The surface of Ycf3 covered by this nanobody is built mostly from helices, with exposed leucine, methionine and tyrosine side chains set among several lysines. The target is the photosystem I assembly protein from Cyanidium caldarium. All structures and binding effects described here were predicted by computer, not measured in a laboratory.

Target sequence: MPRSQKNDNFIDKTFSIIADLIVKILPTNKESKEAFYYYKDGMAAQSEGEYAEALACYYQALKIEKDPMDKSFILYNIGLIQASNGQHARALEYYHESLKFNPNLVQALNNIAVIYHYYGNKLFEQSKLQEAKLMFDKASNYWRKAIKLAPYNYIEAQNWLKITGRITEDIML

Starting nanobody: EVQLVESGGGLVQPGRSLTLSCAASGFTSDTSLMGWYRQAPGKQRELVALIEGEVTSYADSVKGRFTISRDNAKNSIYLQMNSLRPEDTALYYCAKDRVIFENNEPRITLYWGQGTQVTVSS

Modelled complex:
């Protein structure tokens, strides 16, 4: 049983994957070491579903951390916690903030798209077709960038873009 | 209330460049969708370029020639139009959304400017 969130028919199965530092040497200065350990403690707590502890660790890491790449991962993981708590608006805020520090963080791009796609479907089911189209257009824009950066990932999103004729972004209001 | 004011339109010769500006007032979020649309006489309004956060997108007909950018300090977006063609002649509109989530239900409002005319003619 996943501890991070209940999947409410999200199209992408990688939505809840916690970002980790890939191939990073241990920081050499005291502040960088302290931020790194808060980040690792936050990830451990998050993976166990201890979201209050994870957030406390991540906020301490953010307070200290100077590296934009590491800031982006911390912000993205906070966004995951918000999404798992059903706080999609706050999750979007953290994912966008993460992209300010790392515009190419494909996990954040994908997760923004997944949320917009989900609400596009809900609006479509309510017959709010213009609002649904806007949400689908937003999802498409983020997925195109994520897929350009990681072309072998997000296969369900790629199929959806193809089937709906959204491989290009030419969307009219 | 949000207001959008476009400027920078005019008459230019084919192959020349023009920069459009859109200033937004009343709403300052840098994560909202903003963009440029255009409408030629007798045609439907069509997308030209969009920007939301750090993500941009372009209509196929303008890729490589037009560039959208945002200046959050001025609450403004710009459209740099290079290598203009007669087919680019249109009334250009700035657009902005506002999406508010209340109890995980989105409410969407679209705002439009009055437009600025671009005419590409020899």

Numbering runs sequentially along each chain rather than following an antibody scheme. Each design added substitutions to the template, meaning the best nanobody up to that point, and was compared with it.

The first design, G53N/E54V/S57N/I108V, altered the binding loops CDR2 and CDR3. Gly53 had only grazed the target's Tyr142, and Glu54 its Leu99, Lys100 and Lys145. Ser57 had hydrogen-bonded to target Asn141, while Ile108 lay against Glu131, Leu134 and Met135. The design ranked far better and became the template. Asn53 formed hydrogen bonds to the side chain and backbone of target His96. Val54 settled against target Leu99 and Pro103, its backbone bonding to Lys145. Asn57 kept the link to Asn141, and Val108 added a backbone bond to Glu131. A closer fit along CDR2 probably helped, though no single substitution can be credited.

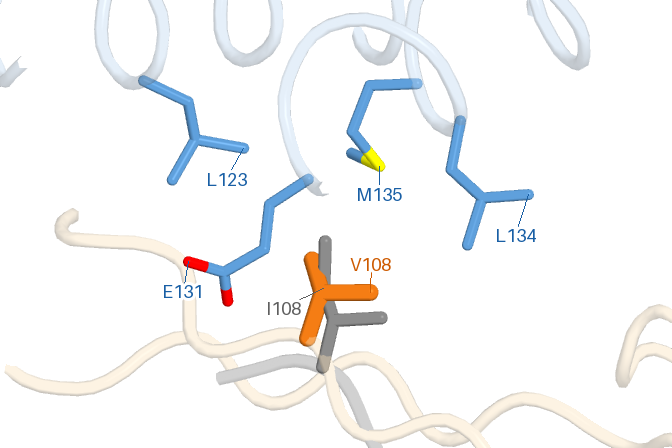
I108V, with the old side chain in gray, the new one in orange, and target Leu123, Glu131, Leu134 and Met135 in blue. These views use one predicted model apiece and draw its polar contacts as dashes; the text goes by what most predictions agree on, which may be fewer bonds.

E52D/F101W shortened one side chain and enlarged another. Glu52 in CDR2 had made a salt bridge with target Lys138 and hydrogen bonds with Tyr116 and Tyr142, while Phe101 in CDR3 rested on target Ala89, Leu92 and Tyr119. The pair underperformed in silico. Trp101 covered the same patch, but Asp52 lost Tyr116, and the binder's Asp30 lost its salt bridge to target Lys100. Aspartate's shorter reach is a plausible cause.

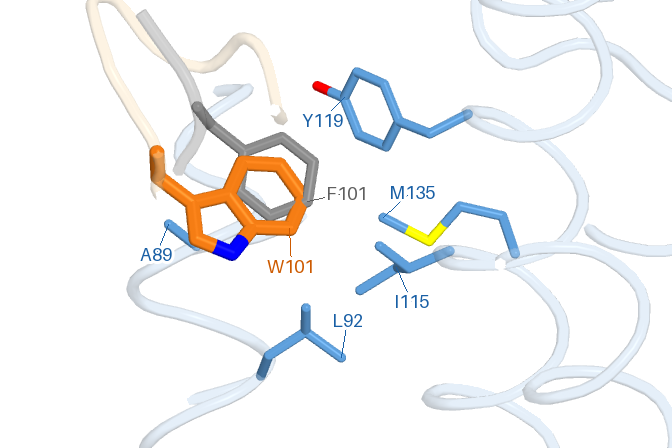
F101W among target Ala89, Leu92 and Tyr119.

E52Q/V54Y/F101V/P106V replaced those same two residues, along with Val54, which sat on target Leu99 and Pro103, and Pro106, which met target Tyr119 and Leu123. It was far inferior by the score. No reliable binding arrangement emerged, so the new contacts are unknown. Removing both a charge and an aromatic ring from established contacts may have been too costly.

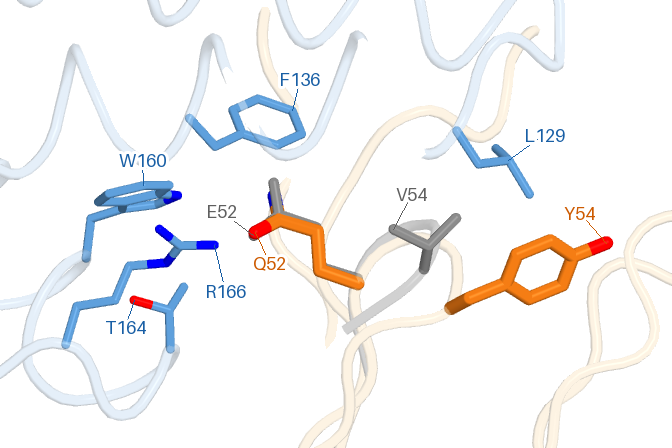
E52Q/V54Y near target Leu129, Phe136 and Trp160, with the old binder laid onto the new pose.

In L33R/D97Q, the outgoing residues were CDR1's Leu33, which touched target Leu134, and CDR3's Asp97, salt-bridged to target Lys138. This design ranked far worse and could not be placed with confidence. Taking an acid away from Lys138 while adding a positive charge nearby may have upset the local charge balance.

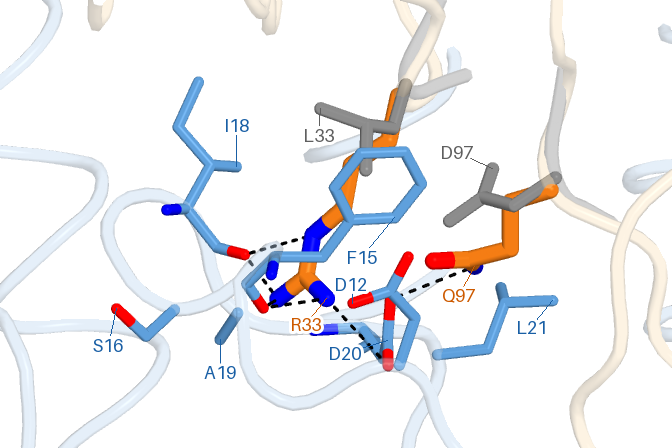
L33R/D97Q near target Asp12, Phe15 and Ala19, with the old binder superimposed on the new pose.

Next came V55S/E105R. Val55 had nestled against target Asn141, Tyr142 and Lys145, and Glu105 had paired with target Lys122 and hydrogen-bonded to Gln126. The combination was computed to be strongly unfavorable. Its geometry was uncertain, but serine offers less nonpolar surface than valine, and arginine could repel Lys122.

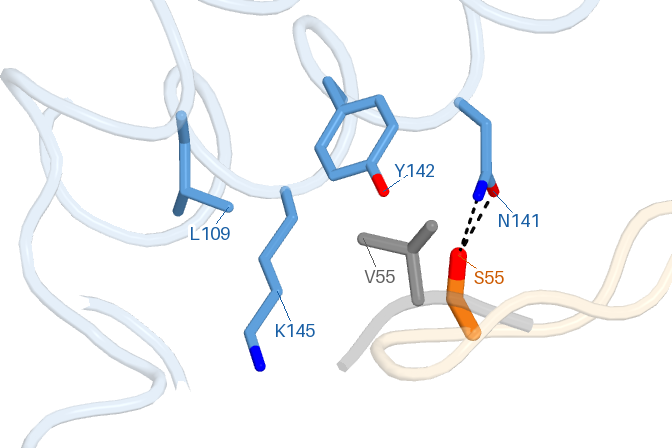
V55S beside target Leu109, Asn141, Tyr142 and Lys145.

V55K/N57D put charges on two CDR2 positions that had both contacted target Asn141. It underperformed the template by a wide margin in silico, again without a dependable pose. A lysine would plausibly be unwelcome where valine had lain against the target's Lys145, although Asp57 may have contributed.

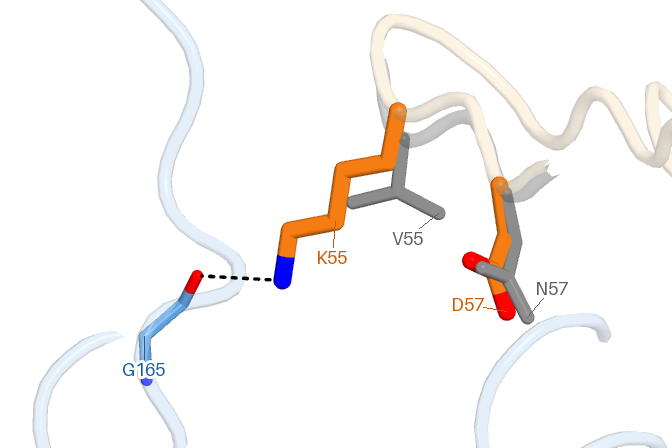
V55K/N57D near target Gly165, with the old binder overlaid on the new pose.

E52V/P106W exchanged the glutamate linking target Tyr116, Lys138 and Tyr142, and the proline lying on target Tyr119 and Leu123. The result ranked far worse, and its contacts could not be trusted. Valine cannot form a salt bridge, and a bulky tryptophan in place of a rigid proline may have reshaped CDR3.

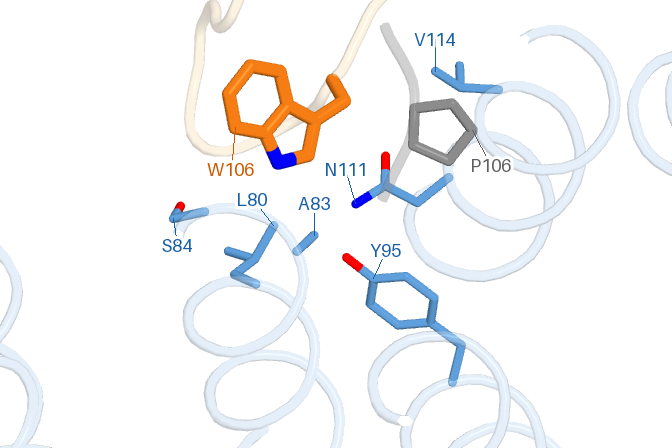
P106W near target Leu80, Tyr95 and Val114, with the old binder laid onto the new pose.

Both positions in T31Y/N53G had faced target His96, Thr31 through packing and Asn53 through hydrogen bonds. The design ranked about level with the template, which was retained. Tyr31 touched target Glu93 as well as His96, while Gly53 gave up the hydrogen bonds. New contacts here and near the target's C-terminus may have offset that loss.

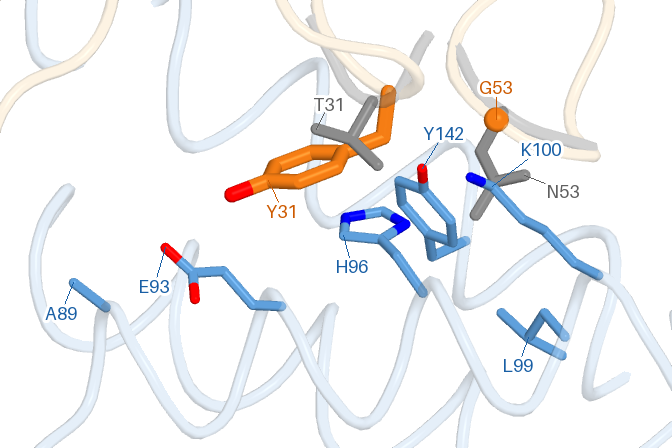
T31Y/N53G with target Glu93, His96 and Tyr142.

V54M/V99F/F101Y/R107N enlarged three nonpolar residues: Val54 on target Leu99 and Pro103, Val99 on target Met135, and Phe101 on the patch around target Leu92. Arg107 had only brushed target Glu131. By the score, this design was greatly inferior. With no convincing placement to inspect, crowding is only a guess at the cause.

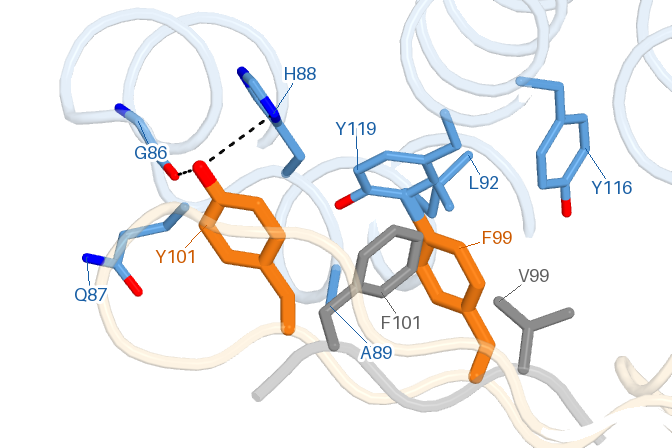
V99F/F101Y with target Ala89, Leu92, Tyr116 and Tyr119.

E52D/N104D shortened the glutamate paired with target Lys138 and replaced Asn104, which had skimmed target Gly86, Tyr119 and Lys122. It ranked far worse. Asp104 made hydrogen bonds to target His88, Ala89 and Tyr119, but Asp52 lost both Tyr116 and Lys138, and the binder's Asn53 let go of His96. The new bonds apparently could not make up for a disturbed CDR2.

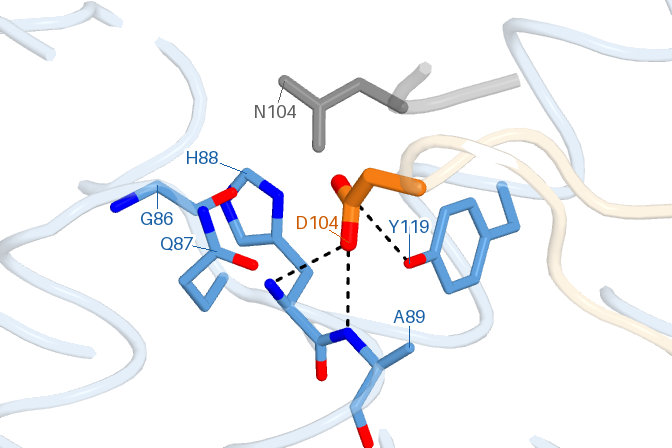
N104D beside target His88, Ala89 and Tyr119.

L33Q/N53H/F101W/N104D spanned all three loops. Leu33 had touched target Leu134, Asn53 had bonded to target His96, and Phe101 and Asn104 had sat by target Tyr119. The changes were computed to be roughly neutral and were not adopted. His53 lay across target His96, Leu99 and Lys100, Trp101 kept the aromatic contacts, Asp104 bonded to target His88 and Tyr119, and Gln33 made little contact. Losses elsewhere, including the binder's Asp30 salt bridge, may have cancelled any gain.

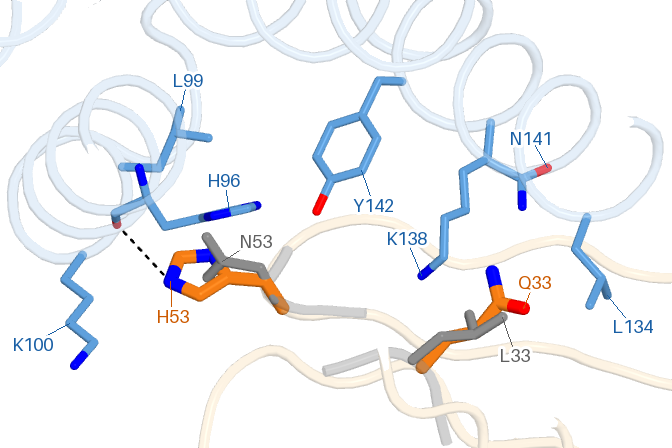
L33Q/N53H with target His96, Leu99, Lys100 and Lys138.

F101W/N104D took just the CDR3 half of that set, replacing the phenylalanine on target Ala89, Leu92 and Tyr119 and the loosely engaged asparagine. It outperformed the template in silico and took its place. Trp101 kept the same partners, and the backbone of Asp104 hydrogen-bonded to Tyr119. The larger ring may cover this patch more fully, though neither substitution was tested alone. Each had fared poorly alongside E52D, which points to Asp52 as the earlier problem.

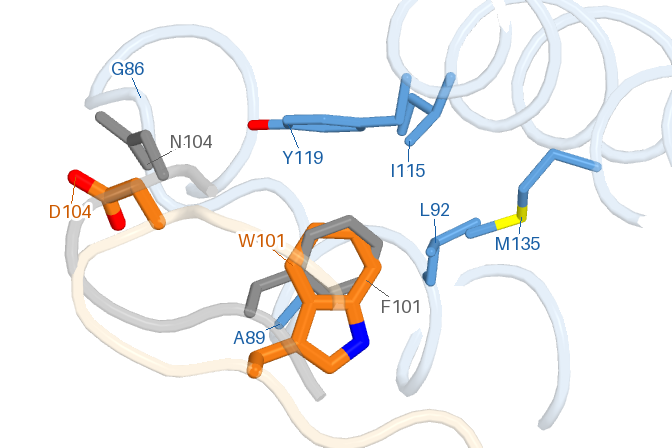
F101W/N104D with target Gly86, Ala89, Leu92 and Tyr119.

L33F/E52D/V55G/V108I started from this new template, where Leu33 and Glu52 both met target Lys138, Val55 lay on target Asn141, Tyr142 and Lys145, and Val108 on target Glu131, Leu134 and Met135. It ranked slightly worse. The nanobody shifted, with Phe33 against target Asp137 and Lys138, Asp52 and Gly55 bonding to Asn141, and Ile108 leaving Leu134. These new contacts may have partly compensated for the lost Glu52 salt bridge and His96 hydrogen bonds.

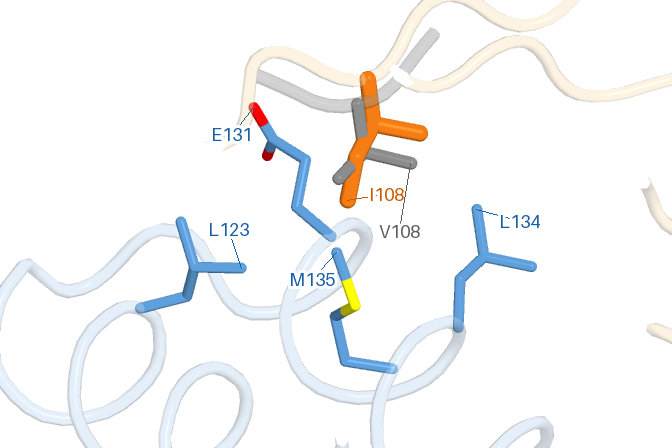
V108I among target Leu123, Glu131, Leu134 and Met135.

L33R/N53S changed the leucine on target Lys138 and the asparagine bonded to target His96. The ranking hardly moved, and the template stayed. Arg33 found a salt bridge with target Asp170, while Ser53 kept a hydrogen bond to His96, perhaps balancing bonds lost by the binder's Asp30 and Glu52. Since arginine was tolerated here, D97Q looks the likelier cause of the L33R/D97Q result.

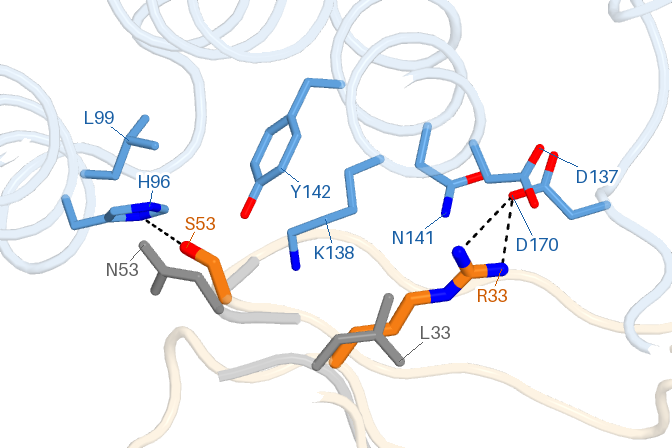
L33R/N53S with target His96, Lys138, Tyr142 and Asp170.

In L33Q/V99I, the leucine on target Lys138 became polar, and the valine on target Met135 grew by one carbon. The design was slightly superior by the score, and both substitutions were kept. Gln33 only grazed target Lys138 and Asn141, whereas Ile99 reached Lys138 as well as Met135. That extra packing may account for the small gain, although the two changes were not separated.

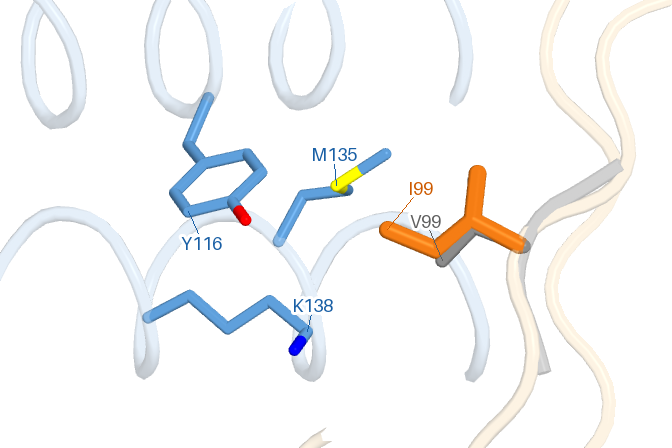
V99I beside target Tyr116, Met135 and Lys138.

That design was the best overall. It carried L33Q/G53N/E54V/S57N/V99I/F101W/N104D/I108V, ranked far better than the starting nanobody, and had a confidently predicted interface.

Final nanobody: EVQLVESGGGLVQPGRSLTLSCAASGFTSDTSQMGWYRQAPGKQRELVALIENVVTNYADSVKGRFTISRDNAKNSIYLQMNSLRPEDTALYYCAKDRIIWENDEPRVTLYWGQGTQVTVSS

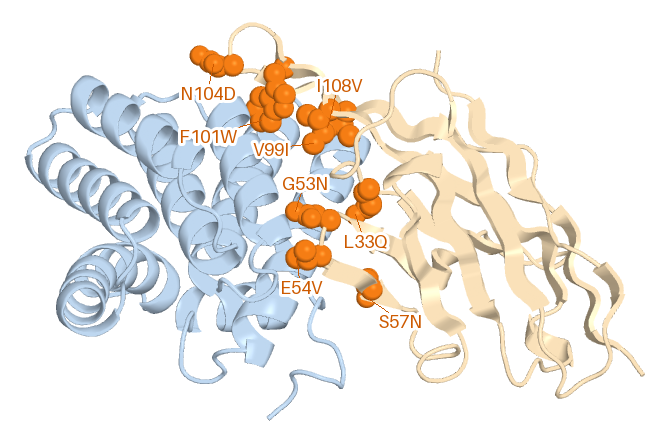
The whole final complex, with the target in pale blue, the binder in pale orange, and side chains that differ from the start as orange spheres.

Against this face of Ycf3, the predictions favor a binder that meets lysines with acids: Glu52 and Asp97 at target Lys138, Glu105 at Lys122, and Asp30 at Lys100. Position 52 appears to need glutamate's length as well as its charge, since every design that replaced it ranked worse, though always with other substitutions present.

They also favor well-sized nonpolar side chains. In the binder, that means a large aromatic at 101 over target Ala89, Leu92 and Tyr119, best as tryptophan together with Asp104. It also means valines at 54 and 55, proline at 106, and compact branched residues at 99 and 108 around target Met135. Binder positions 33 and 53 were more forgiving, with Asn53 a good hydrogen-bonding partner for target His96. The combinations to avoid, by these predictions, are those that remove the acids at Lys138, put positive charges beside Lys122 or Lys145, or enlarge several packed side chains at once.